Researcher: The target is a bacterial ABM domain-containing protein: MYGLIGRMLSVDGQRDALLDLLLEGTGEMPGCVSYIVARDPKDPNGIWITEVWETQAHHMASLKLPAVQTTIAKARPIIAGFAERFETEPVLRS

The starting binder is a nanobody: QVQLVESGGGLVQAEGSLRLSCLVSGDTFSAYDLGWYRQAPGKQREFVARILRGGRIDYADSVRGRFTISKDNSKKTLYLQMGSLQPEDTAVYYCRLMNWEDYWGQGTQVTVSS

In silico complex, binder last:
Amino acid sequence: MYGLIGRMLSVDGQRDALLDLLLEGTGEMPGCVSYIVARDPKDPNGIWITEVWETQAHHMASLKLPAVQTTIAKARPIIAGFAERFETEPVLRS
Amino acid sequence: QVQLVESGGGLVQAEGSLRLSCLVSGDTFSAYDLGWYRQAPGKQREFVARILRGGRIDYADSVRGRFTISKDNSKKTLYLQMGSLQPEDTAVYYCRLMNWEDYWGQGTQVTVSS
């Protein structure tokens, strides 16, 4: 298992638009076990993203998927930065 | 393909200064979030400073006021100006590029003698 926990910042006033783009583009990704986006309650521009993948290679391959590439292109003008990123080794409940 | 090449490390006496550089290959340098991290022997890699694509700059408390991060978009280069260096700043310093994928340089050694 390969995990990512990250925090992305939107441009002011664009957090919900960025959330919508992320949810639209990540519905069917091979090897994705879980993909959860959440508002940061302490930062009106902050989004937390928690990801679980079967392998790191599946995560890397997902960035080449057409739906993901479309999302990346649409999101680019409203992303202010990738602020936090942590790699994890998820342990799933049985 | 993105590549990060650090330079400017070396040996310096306490209270001295160094400037680190990180040359970033790639077509969209200005759209990258960039940072410096360091790892001392026997310790975990730790955050030093970052500059986000929107211009926000963050520093670790241990370096605030002594280190300055900057970038030059025309040269595709990230900088870390390090002043008032102390022996505890001794580490391998890594350039980091954060986007949808995460990229690290190979590191440059900084050694501060007492």
């Amino acid at each position: 298992m390969y995990g990512l926990i990250g925090r992305m910042l939107s441009v002011d006033g664009q957090r919900d638009a960025l959330l919508d783009l992320l949810l639209e583009g990540t519905g069917e990704m091979p090897g994705c076990v879980s993909y959860i986006v959440a508002r940061d309650p302490k930062d009106p521009n902050g989004i937390w993203i928690t990801e679980v993948w079967e392998t790191q290679a599946h995560h890397m391959a997902s960035l080449k998927l057409p739906a993901v590439q479309t999302t990346i292109a649409k999101a680019r003008p409203i992303i202010a930065g990738f602020a936090e990123r942590f790699e994890t080794e998820p342990v799933l409940r049985s | 393909q993105v590549q990060l090449v650090e330079s400017g490390g070396g040996l310096v006496q306490a209270e001295g200064s160094l400037r680190l550089s990180c040359l970033v290959s790639g077509d969209t340098f200005s759209a990258y979030d960039l940072g410096w991290y360091r790892q001392a022997p026997g310790k975990q890699r730790e955050f030093v400073a970052r500059i986000l694509r929107g211009g926000r700059i963050d520093y670790a408390d241990s370096v605030r006021g002594r280190f300055t991060i900057s970038k030059d978009n025309s040269k595709k280069t990230l900088y870390l100006q390090m002043g008032s260096l102390q022996p505890e700043d001794t580490a391998v310093y890594y350039c980091r590029l954060m986007n949808w994928e995460d990229y690290w340089g190979q590191g440059t050694q900084v050694t501060v003698s007492s």

What does the site look like?

Modeller: It spans target helices bearing Leu22, Leu63, Ile72 and Arg76, strands bearing Met8, Glu84 and Arg85, and the loop from Ile79 to Ala83. The binder's CDR1 and CDR2 meet that loop, while its Trp100, in CDR3, lies among hydrophobic side chains. Numbering is sequential along each chain. All structures and binding effects here are computed, not measured.

Researcher: Each variant is compared with the parent, the best design so far. What about Met98 to Asn with Asn99 to Leu, in CDR3?

Modeller: Predicted binding is far weaker. Both original residues only graze the target around Phe82, yet the variant has no reliable pose. Such light contacts leave the loss unexplained.

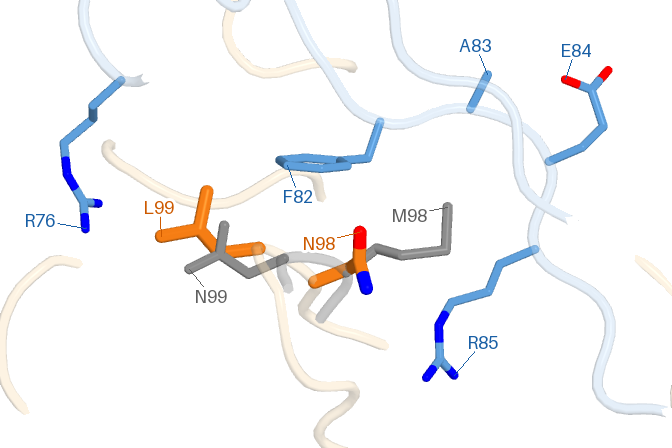
Met98 to Asn and Asn99 to Leu near target Phe82 and Arg85, with old side chains gray, new ones orange and target residues blue. Only one of the repeated predictions is pictured each time, with dashes for its possible hydrogen bonds; the description keeps to bonds found in a majority of the models.

Researcher: And Thr28 to Asp in CDR1, with Arg96 to Leu in CDR3?

Modeller: Predicted affinity rises, making this the parent. Position 28 makes no lasting contact either way, and Leu96 gives up a hydrogen bond to the target's Arg85 backbone. Binder Asn99 gains a backbone bond to Arg85, and binder Arg50 packs against target Glu84, so the benefit may be indirect.

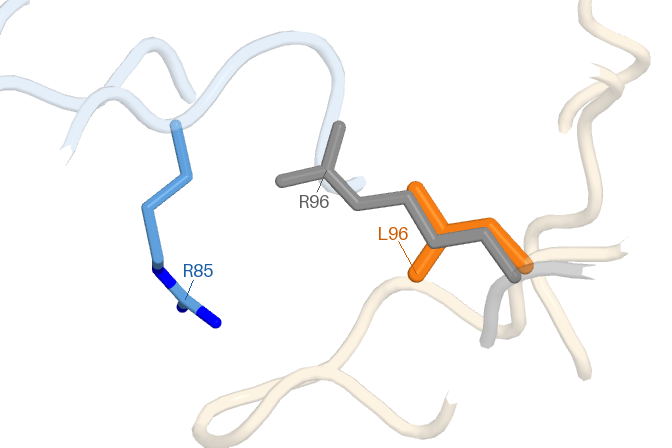
Arg96 to Leu beside target Arg85.

Researcher: What comes of Arg53 to Ile in CDR2, with Met98 to Gln?

Modeller: The pair is predicted to be neutral, so the parent stays. Ile53 trades the target's Ile79 for Phe82 and adds a backbone bond to Ala80, while Gln98 touches Phe82 as methionine does. Binder Arg56 loses its salt bridge to target Asp43, perhaps offsetting any gain.

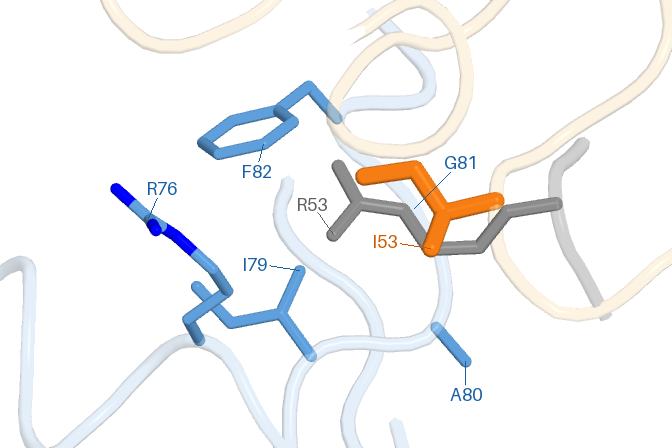
Arg53 to Ile beside target Ile79, Ala80 and Phe82.

Researcher: How about Glu101 to Leu and Asp102 to Gly, in CDR3?

Modeller: This is a much poorer predicted binder, with no dependable pose. In the parent, Glu101 rests on the target's Leu63 and Asp102 forms a salt bridge with its Arg85. Glycine cannot supply that charge pairing, though either swap could be responsible.

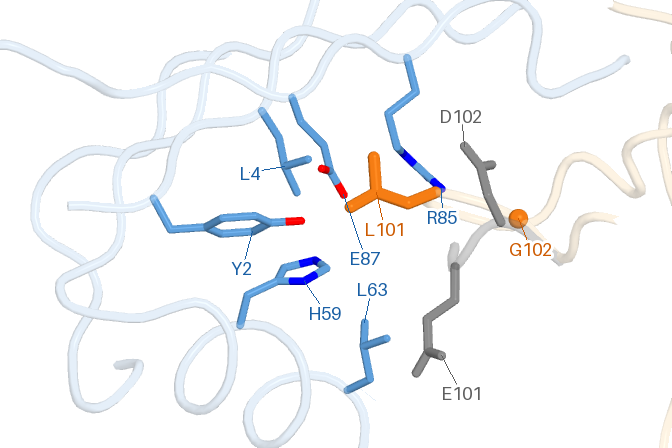
Glu101 to Leu and Asp102 to Gly, laid onto the parent's pose, near target Leu63 and Arg85.

Researcher: Suppose Arg53 goes to Val and Met98 to Leu?

Modeller: Predicted binding is stronger, and both swaps carry forward. Val53 keeps the target's Ile79 and Ala80 and adds Phe82. Leu98 extends from Phe82 to Ala83 and Arg85, and binder Asp33 gains a hydrogen bond to the Ala83 backbone. These branched, nonpolar side chains plausibly fit the largely hydrophobic loop well.

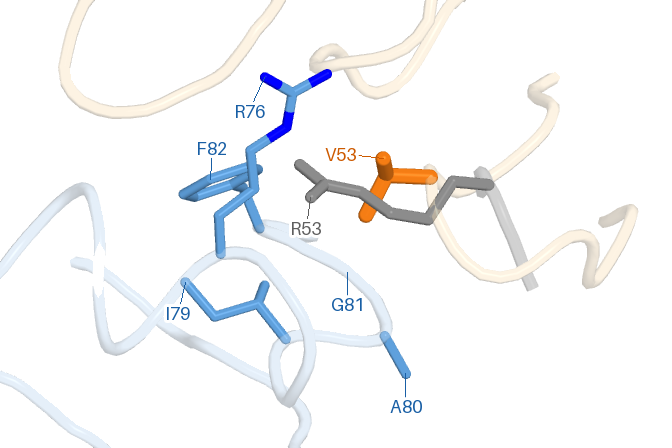
Arg53 to Val beside target Ile79, Ala80 and Phe82.

Researcher: Then Val53 to Thr with Leu98 to Tyr?

Modeller: They are predicted to weaken binding. Threonine has valine's shape but is more polar, and loses the target's Phe82. Tyr98 hydrogen-bonds to the Arg85 backbone but leaves Ala83, and binder Asp102 stops packing against Arg85. The new bonding apparently fails to repay the lost packing.

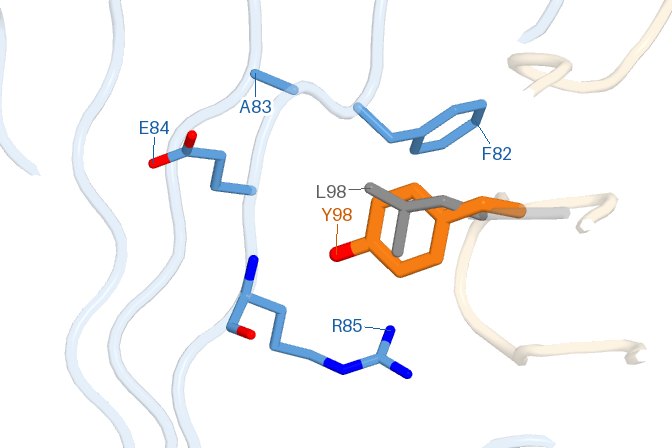
Leu98 to Tyr against target Phe82 through Arg85.

Researcher: What of Leu52 to Lys in CDR2, with Trp100 to Met?

Modeller: Predicted affinity falls sharply, and no credible pose emerges. The parent's Leu52 lies on target Gly81, while Trp100 reaches target Met8, Leu22, Leu63, Ile72, Ile79 and Phe82. Shrinking that anchor could be costly, as could placing a charge at 52.

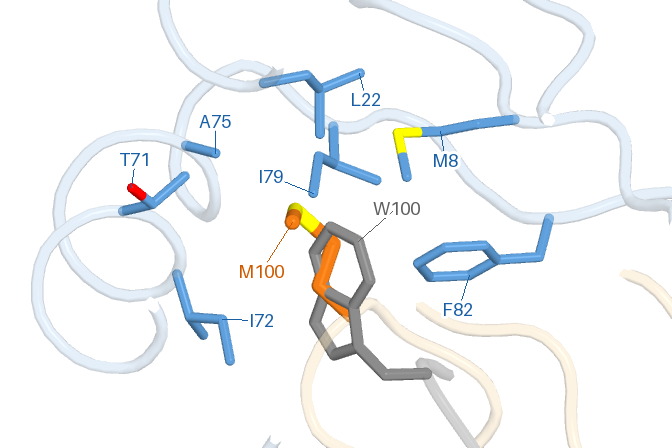
Trp100 to Met among target Met8, Leu22, Ile72, Ile79 and Phe82.

Researcher: And Leu52 to Trp with Leu98 to Thr?

Modeller: That is predicted to be strongly deleterious. Trp52 covers more of the target, adding Leu9, Phe82 and Ala83, but Thr98 merely brushes Phe82. The binder's Asp33 and Arg50 both lose their hydrogen bonds to the Ala83 backbone. Extra bulk seems a poor substitute for those bonds and leucine's reach.

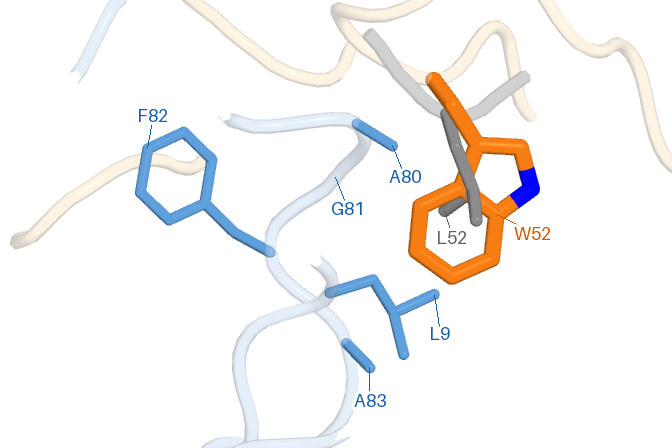
Leu52 to Trp near target Leu9 and Ala80 through Ala83.

Researcher: What happens with Val53 to Ile and Glu101 to Leu?

Modeller: Predicted binding is essentially unchanged, and the parent stands. Ile53 retains only the target's Phe82, while Leu101 keeps Leu63 and adds Met60. Since leucine is tolerated here, Asp102 to Gly becomes the likelier cause of the earlier loss.

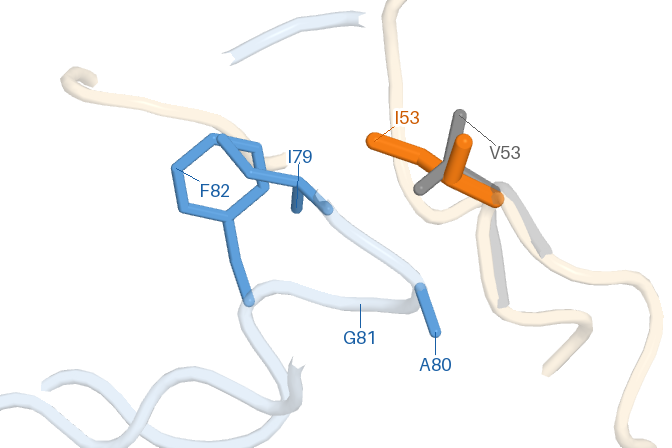
Val53 to Ile beside target Ile79 through Phe82.

Researcher: How do Leu96 to Arg and Asn99 to Gly fare?

Modeller: They give a better predicted binder, which becomes the parent. The restored Arg96 only skims the target's Arg85, and Gly99 has less contact with Phe82 than asparagine has. Binder Leu98, however, now reaches target Glu84. Glycine's backbone freedom may help CDR3 settle, but neither swap can be credited alone.

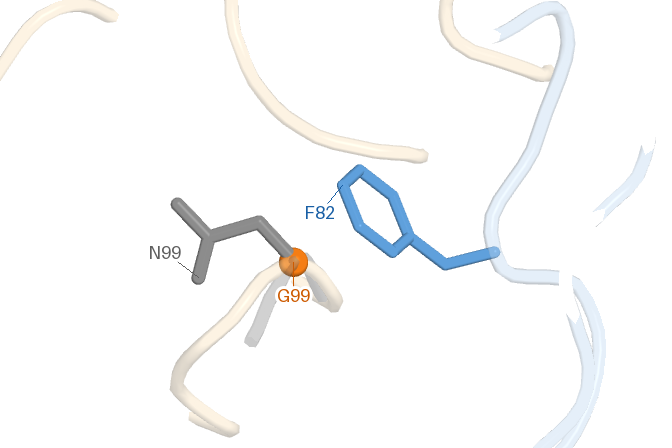
Asn99 to Gly near target Phe82.

Researcher: What about Ala31 to Pro in CDR1 and Gly54 to Phe in CDR2?

Modeller: Predicted affinity falls. Pro31 presses on the target's Arg76, where alanine makes only glancing contact. Phe54 keeps the backbone bond to Ala80 and adds packing on Val11, Pro77, Ile79 and Ala80. The contacts don't explain the decline, though both swaps restrict the backbone and might strain their loops.

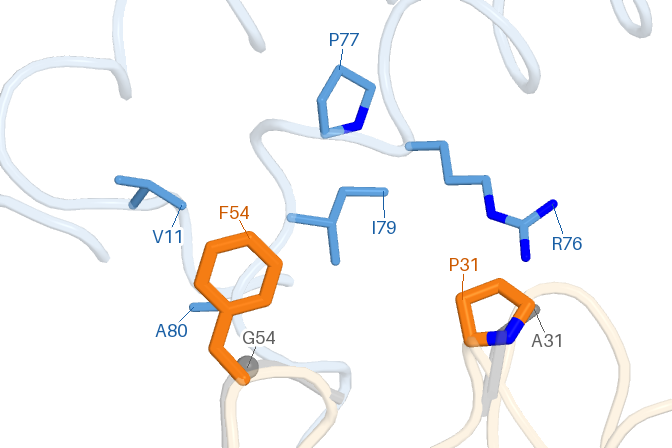
Gly54 to Phe and Ala31 to Pro near target Val11, Arg76, Pro77 and Ala80.

Researcher: And Asp33 to Arg in CDR1, with Leu98 to Gly?

Modeller: Predicted binding is much weaker, and the pose shifts. Asp33 bonds to the backbone of target Phe82 and Ala83, whereas Arg33 keeps only the Ala83 bond and brings positive charge near Arg85. Gly98 surrenders nearly all of leucine's packing. Repulsion and an unfilled space could both contribute.

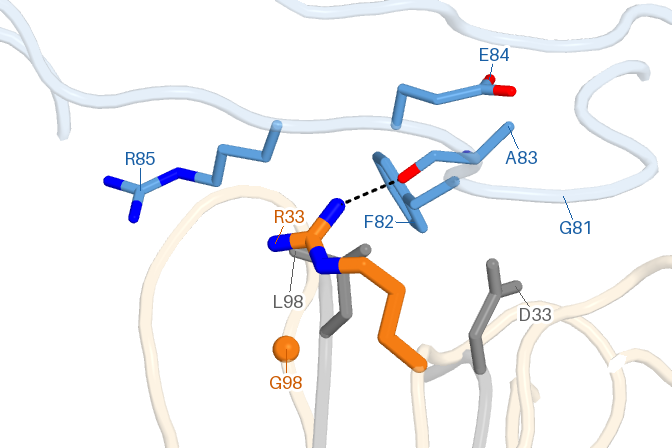
Asp33 to Arg and Leu98 to Gly along target Gly81 through Arg85.

Researcher: What do Asp28 to Thr and Leu98 to Met do?

Modeller: Predicted affinity holds about level, so neither is kept. Met98 covers the same target stretch as leucine, Phe82 through Arg85. Thr28 loses the salt bridge that Asp28 makes with target Arg76 in this parent, suggesting that the bridge is dispensable.

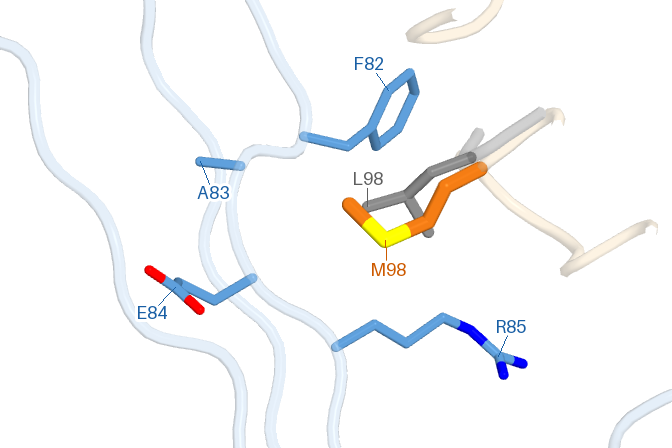
Leu98 to Met against target Phe82 through Arg85.

Researcher: And Ala31 to Asp with Val53 to Leu?

Modeller: These are predicted to be neutral, leaving the parent in place. Asp31 gains a salt bridge to the target's Arg76. Leu53 keeps Ile79, reaches Arg76 and exchanges packing on Ala80 for a backbone bond. Binder Asp28 already pairs with Arg76, so another acid may add little.

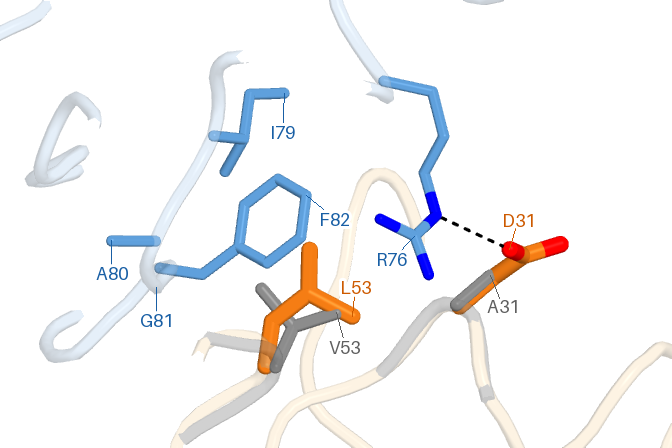
Val53 to Leu and Ala31 to Asp near target Arg76, Ile79 and Ala80.

Researcher: What follows from Asp33 to Asn with Arg50 to Leu, in CDR2?

Modeller: The variant is a far poorer predicted binder. Asn33 keeps the hydrogen bond to the target's Phe82 backbone but loses the one to Ala83, and Leu50 has no persistent contact. Both binder bonds to Ala83 are gone, as is Leu98's packing there, which probably loosens the hold on the loop.

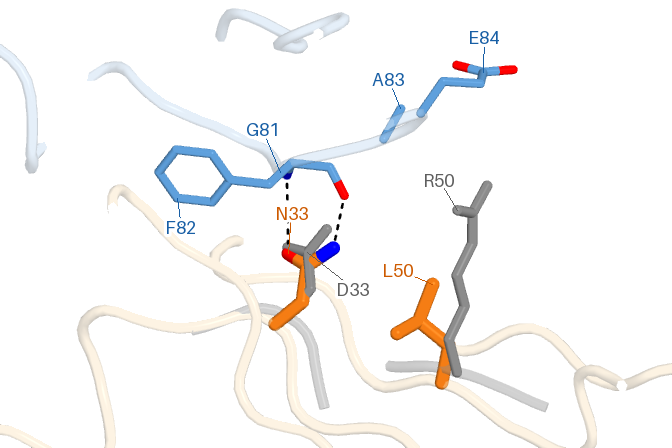
Asp33 to Asn and Arg50 to Leu along target Gly81 through Glu84.

Researcher: How about Gly99 to Tyr with Trp100 to Met?

Modeller: They are predicted to weaken binding greatly. Tyr99 adds packing on the target's Ile72 and Phe82. Met100 picks up Leu63 but loses Leu22 and Ile79. Both variants carrying Met100 fare badly, hinting that the pocket needs a broad ring, although each includes another swap.

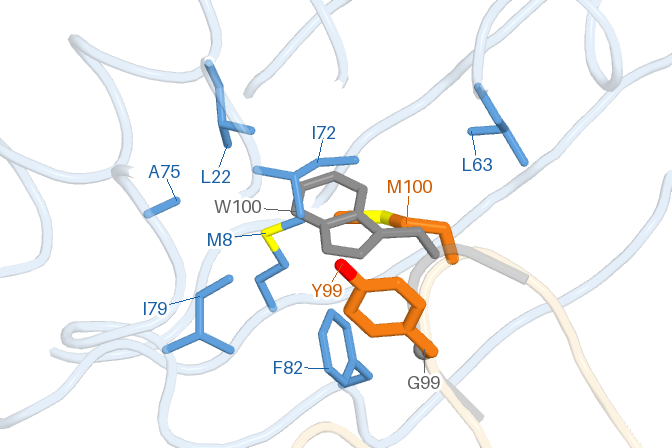
Trp100 to Met and Gly99 to Tyr among target Leu22, Ile72, Ile79 and Phe82.

Researcher: And Ala31 to Phe with Asp33 to Asn?

Modeller: The combination is predicted to be deleterious. Phe31 leans on the target's Arg76, but Asn33 again loses the Ala83 bond and the contact with Gly81. This happens with binder Arg50 intact, suggesting that aspartate's two accepting oxygens matter.

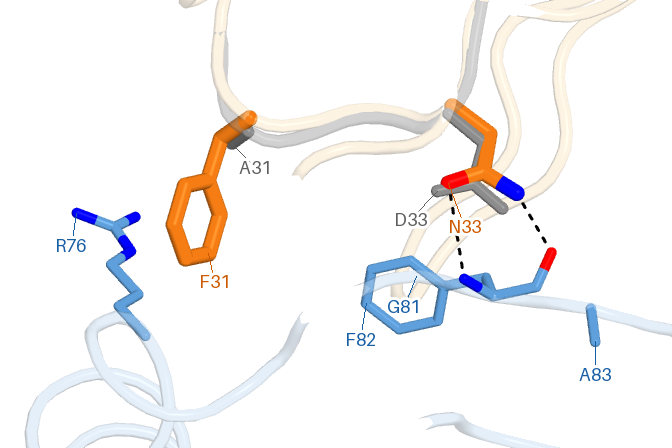
Asp33 to Asn and Ala31 to Phe near target Arg76 and Gly81 through Ala83.

Researcher: Which design is best overall?

Modeller: The current parent, carrying Thr28 to Asp, Arg53 to Val, Met98 to Leu and Asn99 to Gly, with Arg96 restored. Its predicted binding is far stronger than the starting design's, and its interface is modelled with confidence.

Its sequence is: QVQLVESGGGLVQAEGSLRLSCLVSGDDFSAYDLGWYRQAPGKQREFVARILVGGRIDYADSVRGRFTISKDNSKKTLYLQMGSLQPEDTAVYYCRLLGWEDYWGQGTQVTVSS

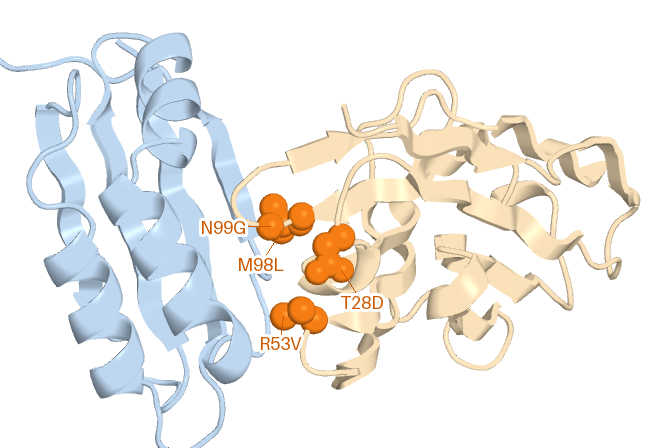
The whole final complex, with the target pale blue, the binder pale orange and side chains that differ from the start as orange spheres.

Researcher: So what does this target want from a binder?

Modeller: The predictions favor a large aromatic, Trp100, in the pocket formed by target Met8, Leu22, Ile72, Ile79 and Phe82. They favor hydrogen bonds to the target's backbone, from binder Asp33 to Phe82 and Ala83, Arg50 to Ala83, and Gly54 to Ala80, along with Asp102 pairing with target Arg85.

Around these, the binder is best served by moderate nonpolar side chains: leucine at 52, valine or a similar residue at 53, and leucine or methionine at 98, with glycine at 99. Position 101 tolerates leucine, and extra charge pairing with target Arg76 seems to offer little.

Since the swaps come in pairs, individual blame is uncertain. Still, the predictions argue against shrinking the side chains at 98, 100 or 102, replacing Asp33 or Arg50, and adding bulk at 52 or 54 merely to touch more of the target.